## Starting design

The starting design was a 63-residue minibinder with two main helices, set against a DUF2695 domain-containing protein from Actinomycetes.

Target sequence: MTHTPATEAEEFVAELAEALTAPDPGECVFCYLARMTGQFGCDTTPRWARRWRERCAPRATALLRRLAARGGFCDCEVFLNGWSYRADLLVLDPDSGLLDWPLEDPACEGVRAGSTQGCALWVPRRRDR

Starting binder sequence: RFRFNKKQKRILRRRIRRIFALFRRWADVFDFRDFDDGDDDGDSYELFLEFLDYLARRLRRRI

Predicted starting complex, target first:
């Protein structure tokens, strides 16, 4: 193997990026999306949902379409339109008087391998027409 | 820049020795140790921070 400083640096960065962005064992899609968008942002695509599918549920080829069917055309829209935390997990912001996400992400309660369901923290938003 | 959780911080802490090893090899290739001041830690520290910034930029592009 070639071990020049440049190639070693690129290999290290690739390994680190993989480790920092890997889904945790049993982490549901919505906990993963919340964690990734909170840390790295949304780029207006469903890139984190796609990565989760590839790593955790590769046979679930309809996942992104199911997210989009509830208005989740990018990772952040999944939360705006499709799913939310259970209301009992939200906290009152005393300055605004509105409920908001907790400061620390709740721990994912886990899902079975290959499941595309949210863990017990998540509920589908009511569709309003 | 990035807000890492406990698990991610552990990932970074476990790799700190590799970061120093990469820096030393990087510095050897670019002859950064030709400074004639053995106790001038300011220059070495600034070079290390430049190296960390380089790695952070590459990481940001990758992610």
């Amino acid at each position: 193997m070639t071990h020049t400083p440049a190639t070693e640096a690129e290999e290290f960065v690739a390994e680190l990026a993989e480790a920092l962005t890997a889904p945790d064992p049993g982490e549901c899609v919505f906990c993963y999306l919340a964690r990734m968008t909170g840390q790295f942002g949304c780029d207006t695509t469903p890139r984190w949902a796609r990565r989760w599918r590839e790593r955790c549920a590769p046979r679930a080829t309809a996942l992104l379409r199911r997210l989009a069917a509830r208005g989740g055309f990018c990772d952040c829209e999944v939360f705006l339109n499709g799913w939310s935390y259970r209301a009992d997990l939200l906290v009152l912001d005393p300055d605004s008087g509105l409920l908001d996400w907790p400061l620390e992400d709740p721990a994912c309660e886990g899902v079975r391998a290959g499941s595309t369901q949210g863990c017990a923290l998540w509920v589908p938003r009511r569709r309003d027409r | 820049r990035f807000r890492f959780n406990k698990k991610q911080k552990r990932i970074l802490r476990r790799r700190i020795r590799r970061i120093f090893a990469l820096f030393r090899r990087w510095a050897d290739v670019f002859d950064f140790r030709d400074f004639d001041d053995g106790d001038d830690d300011g220059d070495s520290y600034e070079l290390f921070l430049e190296f960390l910034d380089y790695l952070a930029r590459r990481l940001r592009r990758r992610i």

All structures and binding effects described here were computed, not measured.

The binder's first helix ran along the target's N-terminal helix. Binder I11 and L12 covered the stretch around target L16, A19 and L20, while R15, R18, I19 and L22 gathered around target F12. Binder K7, R18 and R25 formed salt bridges with target D24, E15 and E8, respectively. From the second helix, R58, L59 and R62 lay against target V13 and its neighbors. Both ends of the binder reached target F40, through F2, F4 and I63.

## Step 1: F4L and R18Y

With F4L and R18Y introduced, the binder's predicted affinity for the target fell sharply. In the N-terminal loop, F4 had touched target L20 and F40, but the smaller leucine reached only F40. On the first helix, Y18 stayed against target F12 but lost the arginine's salt bridge to E15. Either loss could have mattered, and a new contact between binder L22 and target A9 did not compensate.

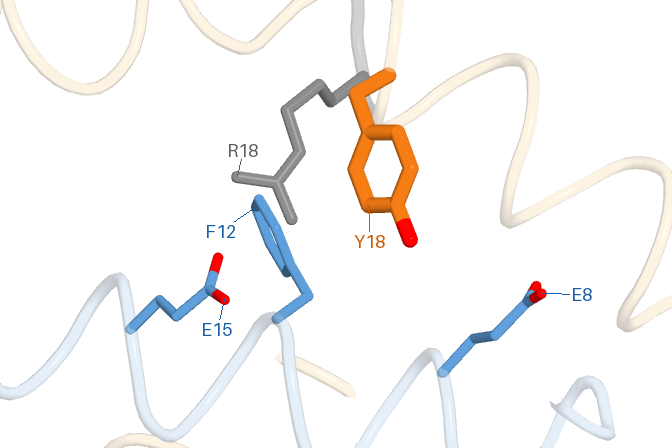
R18Y beside target E8, F12 and E15, with the old side chain gray, the new one orange and target residues blue. Here and below, any dashes link polar atoms that lie close in one sampled model; the text follows the consensus of the predictions, so the two can differ.

## Step 2: R62Y

With R62Y, the binder was predicted to grip the target about as well as before. At the end of the second helix, tyrosine kept the arginine's contacts with target V13 and A14, and also touched and hydrogen-bonded to E10. These additions brought no clear benefit, so the starting sequence remained the working design.

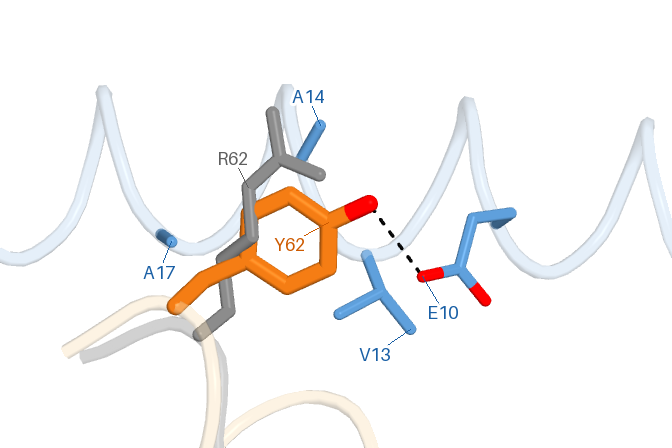
R62Y with target E10, V13, A14 and A17.

## Step 3: N5H and R25W

N5H and R25W together were expected to weaken the complex greatly. Binder N5, in the N-terminal loop, had only grazed target R35 and Q39, whereas R25 had formed a salt bridge with E8. The variant could not be placed reliably on the target. Replacing that charge with a bulky ring was a plausible cause, though the histidine may have contributed.

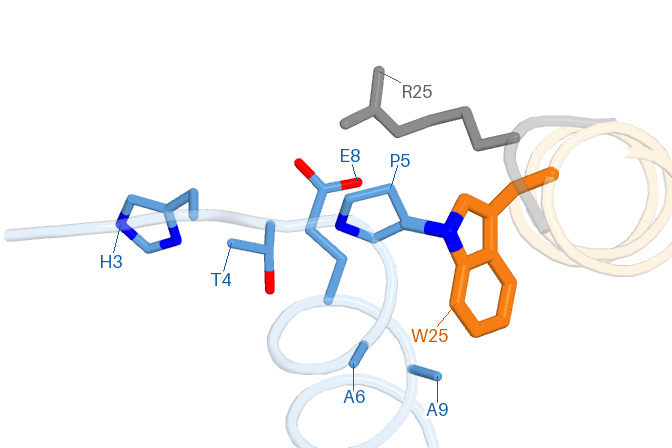
R25W near target H3, P5, E8 and A9.

## Step 4: N5S and R62Y

Once N5S and R62Y were introduced, predicted affinity rose. S5 brushed target Q39 and no longer approached R35. Y62 hydrogen-bonded to target E10 and lay across E10, V13, A14 and A17, while binder I63 lost its contact with A17. Since R62Y alone had been neutral, the gain pointed to the serine or to the combination, although the serine's faint contact offered no clear explanation. This variant became the working design.

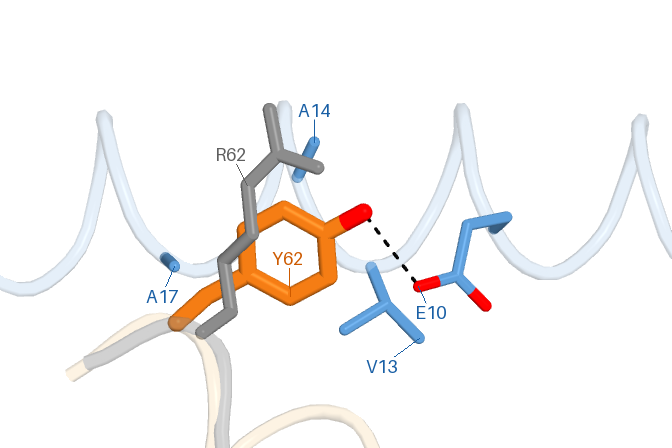
R62Y alongside target E10, V13, A14 and A17.

## Step 5: L22K

With L22K, the modelled grip on the target was far worse. L22, on the first helix, had nestled against target E8, A9 and F12, and the lysine variant had no dependable binding mode. Despite the nearby glutamate, the site probably needed a nonpolar side chain against the alanine and the aromatic ring.

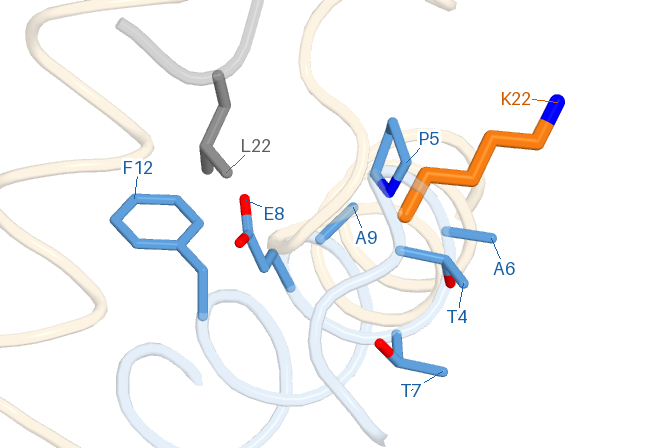
L22K, with the variant laid onto the earlier design's pose, near target E8, A9 and F12.

## Step 6: L12F and L59I

The pair L12F and L59I was expected to leave the complex much weaker. Binder L12 and L59 had met target L16 from different helices, with L59 also covering V13, A17 and L20. The variant's placement was uncertain. Both replacements were hydrophobic, suggesting that shape mattered here: either the larger ring or isoleucine's branch near the backbone may have fitted poorly.

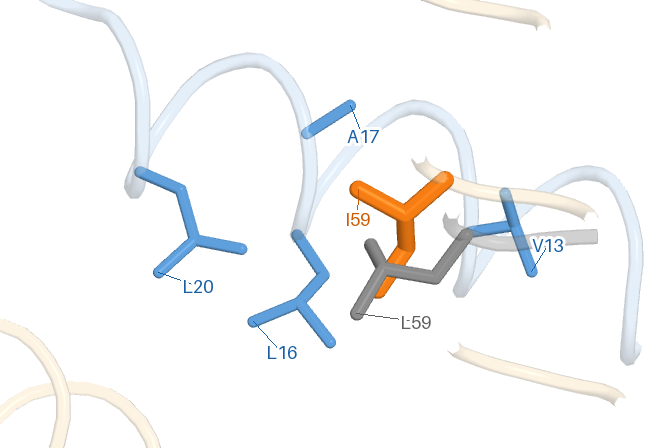
L59I among target V13, L16, A17 and L20.

## Step 7: R18M and I19Y

With R18M and I19Y in place, computed affinity dropped steeply. Both original residues had flanked target F12, and R18 had also paired with E15. No trustworthy pose emerged. Methionine could not supply the salt bridge, and tyrosine may have crowded F12, but their effects could not be separated.

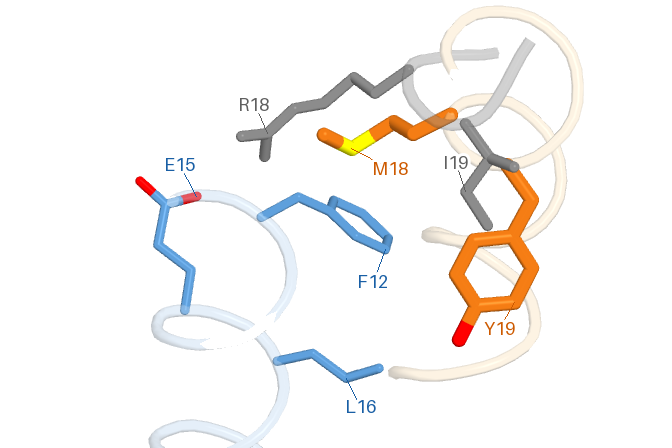
R18M and I19Y around target F12, E15 and L16.

## Step 8: L55I

With L55I, the binder was predicted to hold the target far less well. L55, on the second helix, had lightly touched target A9, F12 and V13, and isoleucine settled against V13 alone. The contacts hardly explained so large a loss. Isoleucine's lower helix propensity or different shape may have disturbed the binder's own packing.

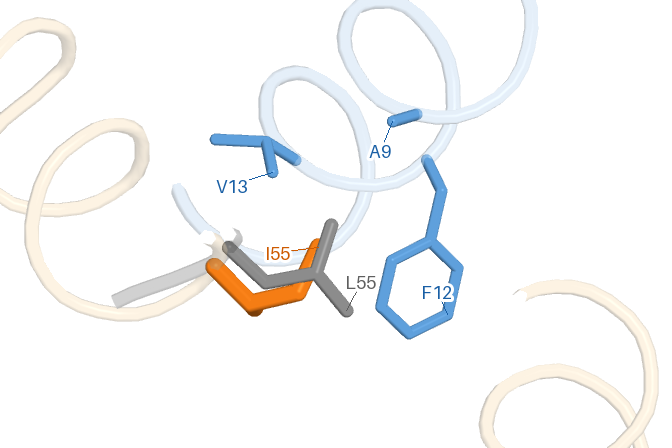
L55I facing target A9, F12 and V13.

## Step 9: Q8S and L55E

Q8S with L55E was expected to weaken the complex severely. Binder Q8, early in the first helix, had rested on target L20 and hydrogen-bonded to its backbone and to Q39. The variant found no convincing position on the target. Serine was probably too short to span those partners, while E55 put a charge where leucine had faced nonpolar residues. Either could have been responsible.

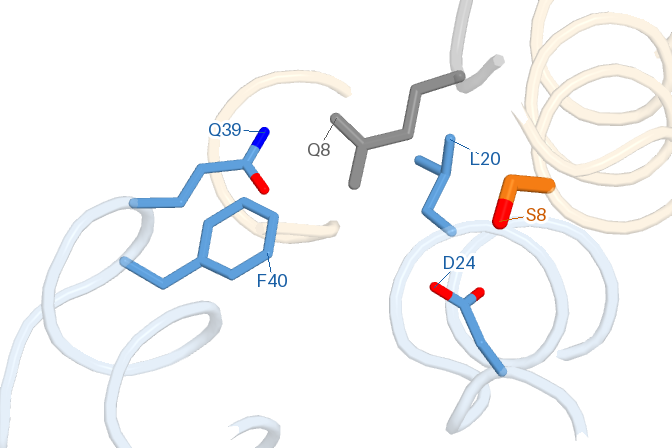
Q8S, with the variant laid onto the earlier design's pose, near target L20, D24, Q39 and F40.

## Step 10: Y54L

After Y54L, predicted affinity fell a long way. Y54, on the second helix, had only skimmed target A6 and A9, yet the leucine variant could not be positioned with confidence. Such light contacts did not account for the result. The ring may have helped support the binder's fold.

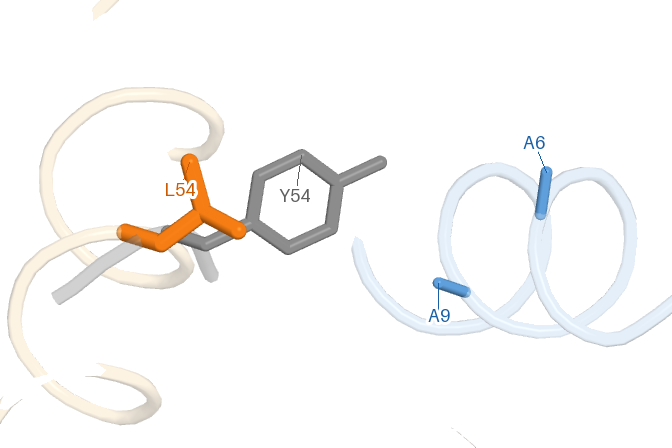
Y54L near target A6 and A9.

## Step 11: F4W and R58N

With F4W and R58N, the computed grip was much poorer. W4 gave up the phenylalanine's contact with target F40 and scarcely reached L20. N58 still touched target V13 but lost the salt bridge to E10. Hydrogen bonds also disappeared from binder R3 to target Q39, from Q8 to the L20 backbone and from Y62 to E10. Binder Q8 gained packing against Q39, but K7 came close to the like-charged target R35. The disruption was too widespread to assign to one mutation.

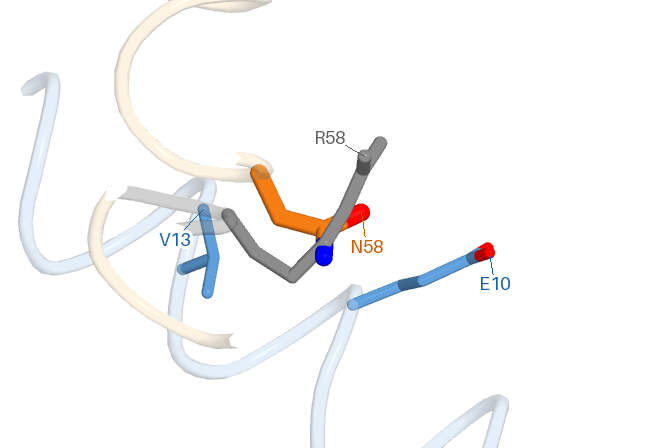
R58N beside target E10 and V13.

## Step 12: Y62E and I63V

Y62E and I63V were expected to weaken the complex. E62 kept contact with target V13 and A17 but lost A14 and E10, whose negative charge may have repelled it. The shorter V63 lost target W48 and gained A17, retaining T21, F40 and the backbone hydrogen bond to R47. A new hydrogen bond from binder Y54 to target E10 did not rescue the pair.

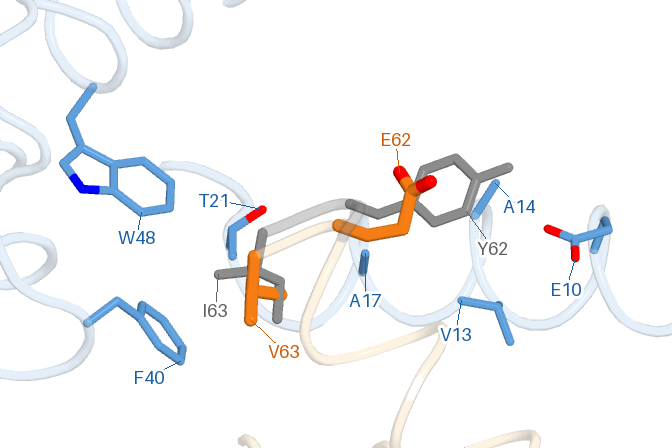
Y62E and I63V with target E10, V13, A14, A17, T21, F40 and W48.

## Step 13: L22H

With L22H introduced, modelled affinity declined sharply. As with lysine, replacing the leucine beside target E8, A9 and F12 left no reliable pose. Two quite different polar side chains had now fared badly, supporting the inference that this position needed a hydrophobic one.

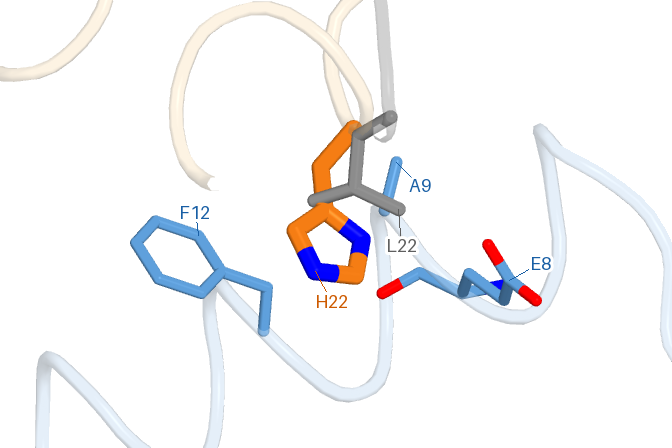
L22H next to target E8, A9 and F12.

## Step 14: Y62W

With Y62W, the binder was predicted to grip the target less well. Tryptophan touched target V13 and A14 but lost A17 and all contact with E10, including the hydrogen bond. Arginine had matched tyrosine without that bond, so its loss was unlikely to be the whole reason. The larger, rigid ring may have been harder to accommodate.

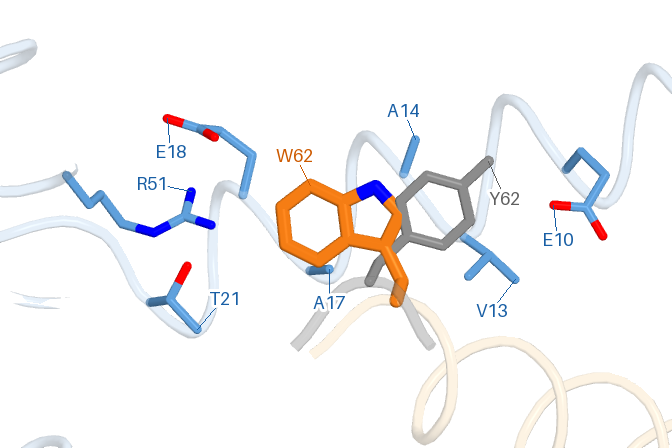
Y62W near target E10, V13, A14, A17 and E18.

## Step 15: I63L

I63L was expected to strengthen the complex. At the binder's C-terminus, leucine kept the contact with target F40 and the backbone hydrogen bond to R47, but gave up T21 and W48. The reduced contact did not explain the gain, though leucine may have sat more comfortably against F40. The mutation joined N5S and R62Y in the working design.

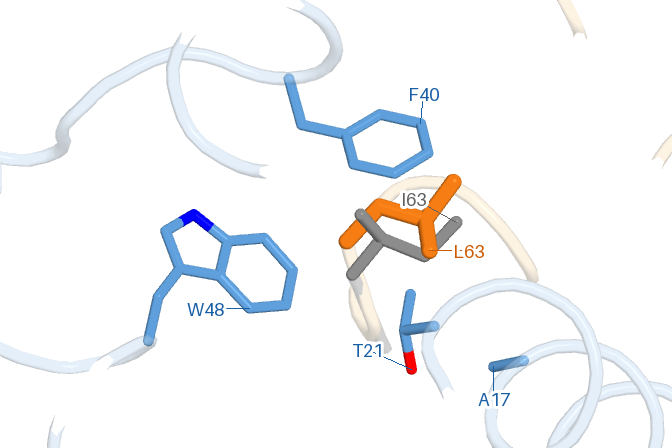
I63L among target A17, T21, F40 and W48.

## Step 16: R25L

With R25L, predicted affinity fell heavily. Leucine touched target P5 and E8 but could not keep the salt bridge to E8. Farther away, binder R3 lost its backbone hydrogen bond to target Q39 and F4 lost L20, while L63 gained A17. Consistent with the earlier variant carrying R25W, this suggested that the charge pair helped hold the first helix in place.

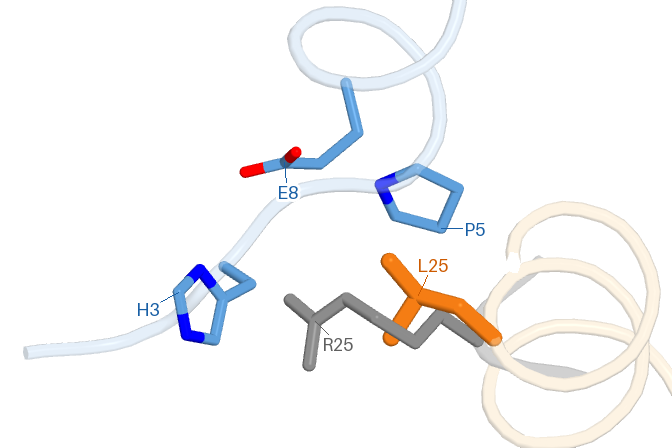
R25L beside target H3, P5 and E8.

## Step 17: V29Y

With V29Y, the modelled grip stayed about the same. Valine and tyrosine each rested against target P5, at the far end of the first helix. This edge of the interface apparently had room for a ring but offered it no new partner. The working design kept V29.

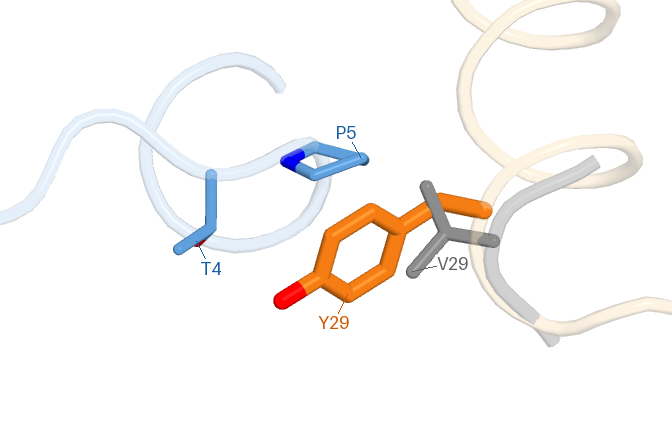
V29Y near target T4 and P5.

## Step 18: R15K and R61E

R15K and R61E were expected to weaken the complex considerably. K15 kept the arginine's contact with target F12 and added L16, and binder L63 gained target A17. Position 61, on the second helix, had no persistent target contact with either residue. The contacts therefore left the loss unexplained. Arginine's flat guanidinium group may have suited F12 better, or the reversed charge may have been unfavorable near an acidic target helix.

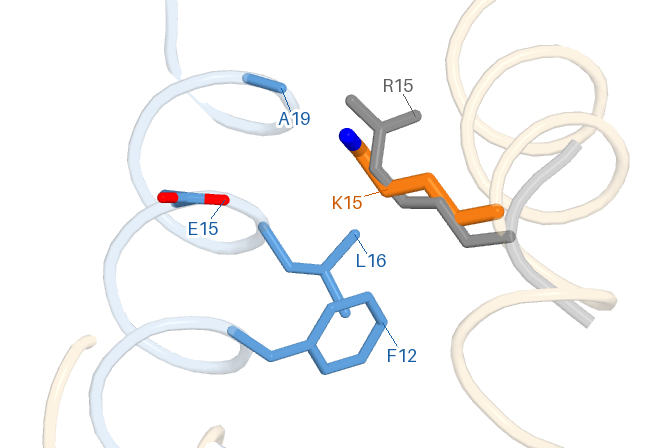
R15K with target F12, E15, L16 and A19.

## Final design

The best design came from step 15 and carried N5S, R62Y and I63L. It was predicted to bind far better than the start, with a confidently modelled interface.

Final binder sequence: RFRFSKKQKRILRRRIRRIFALFRRWADVFDFRDFDDGDDDGDSYELFLEFLDYLARRLRRYL

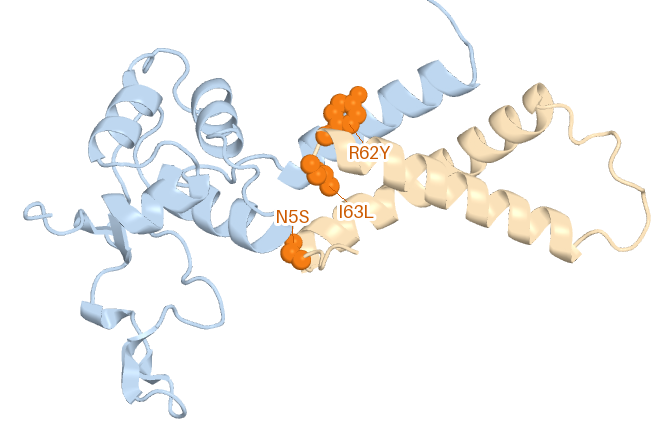
The whole final complex, with the target pale blue, the binder pale orange and side chains that differ from the start as orange spheres.

## What this target wants

The predictions favored a closely fitted hydrophobic face over target F12, V13, L16 and L20, supplied by binder I11, L12, I19, L22 and L59. The clearest single-position evidence supported leucine at 22, along with L55 and Y54 despite their light contacts. Around that face, they favored positive side chains opposite the target's acids: R25 for E8 and, on evidence from paired mutations only, R18 for E15 and R58 for E10. The K7 salt bridge to D24 remained but was never tested.

Near target L20, Q39 and F40, the preferred design kept phenylalanine at 4 and a long hydrogen-bonding glutamine at 8, though neither was varied alone. It ended in leucine at 63 and combined serine at 5 with tyrosine at 62. Position 29 accepted valine or tyrosine.

The predictions argued against polar residues at 22, tryptophan at 62 and trading salt bridges for nonpolar contact. They also gave no reason to assume that conservative swaps were safe or that added contacts meant higher predicted affinity.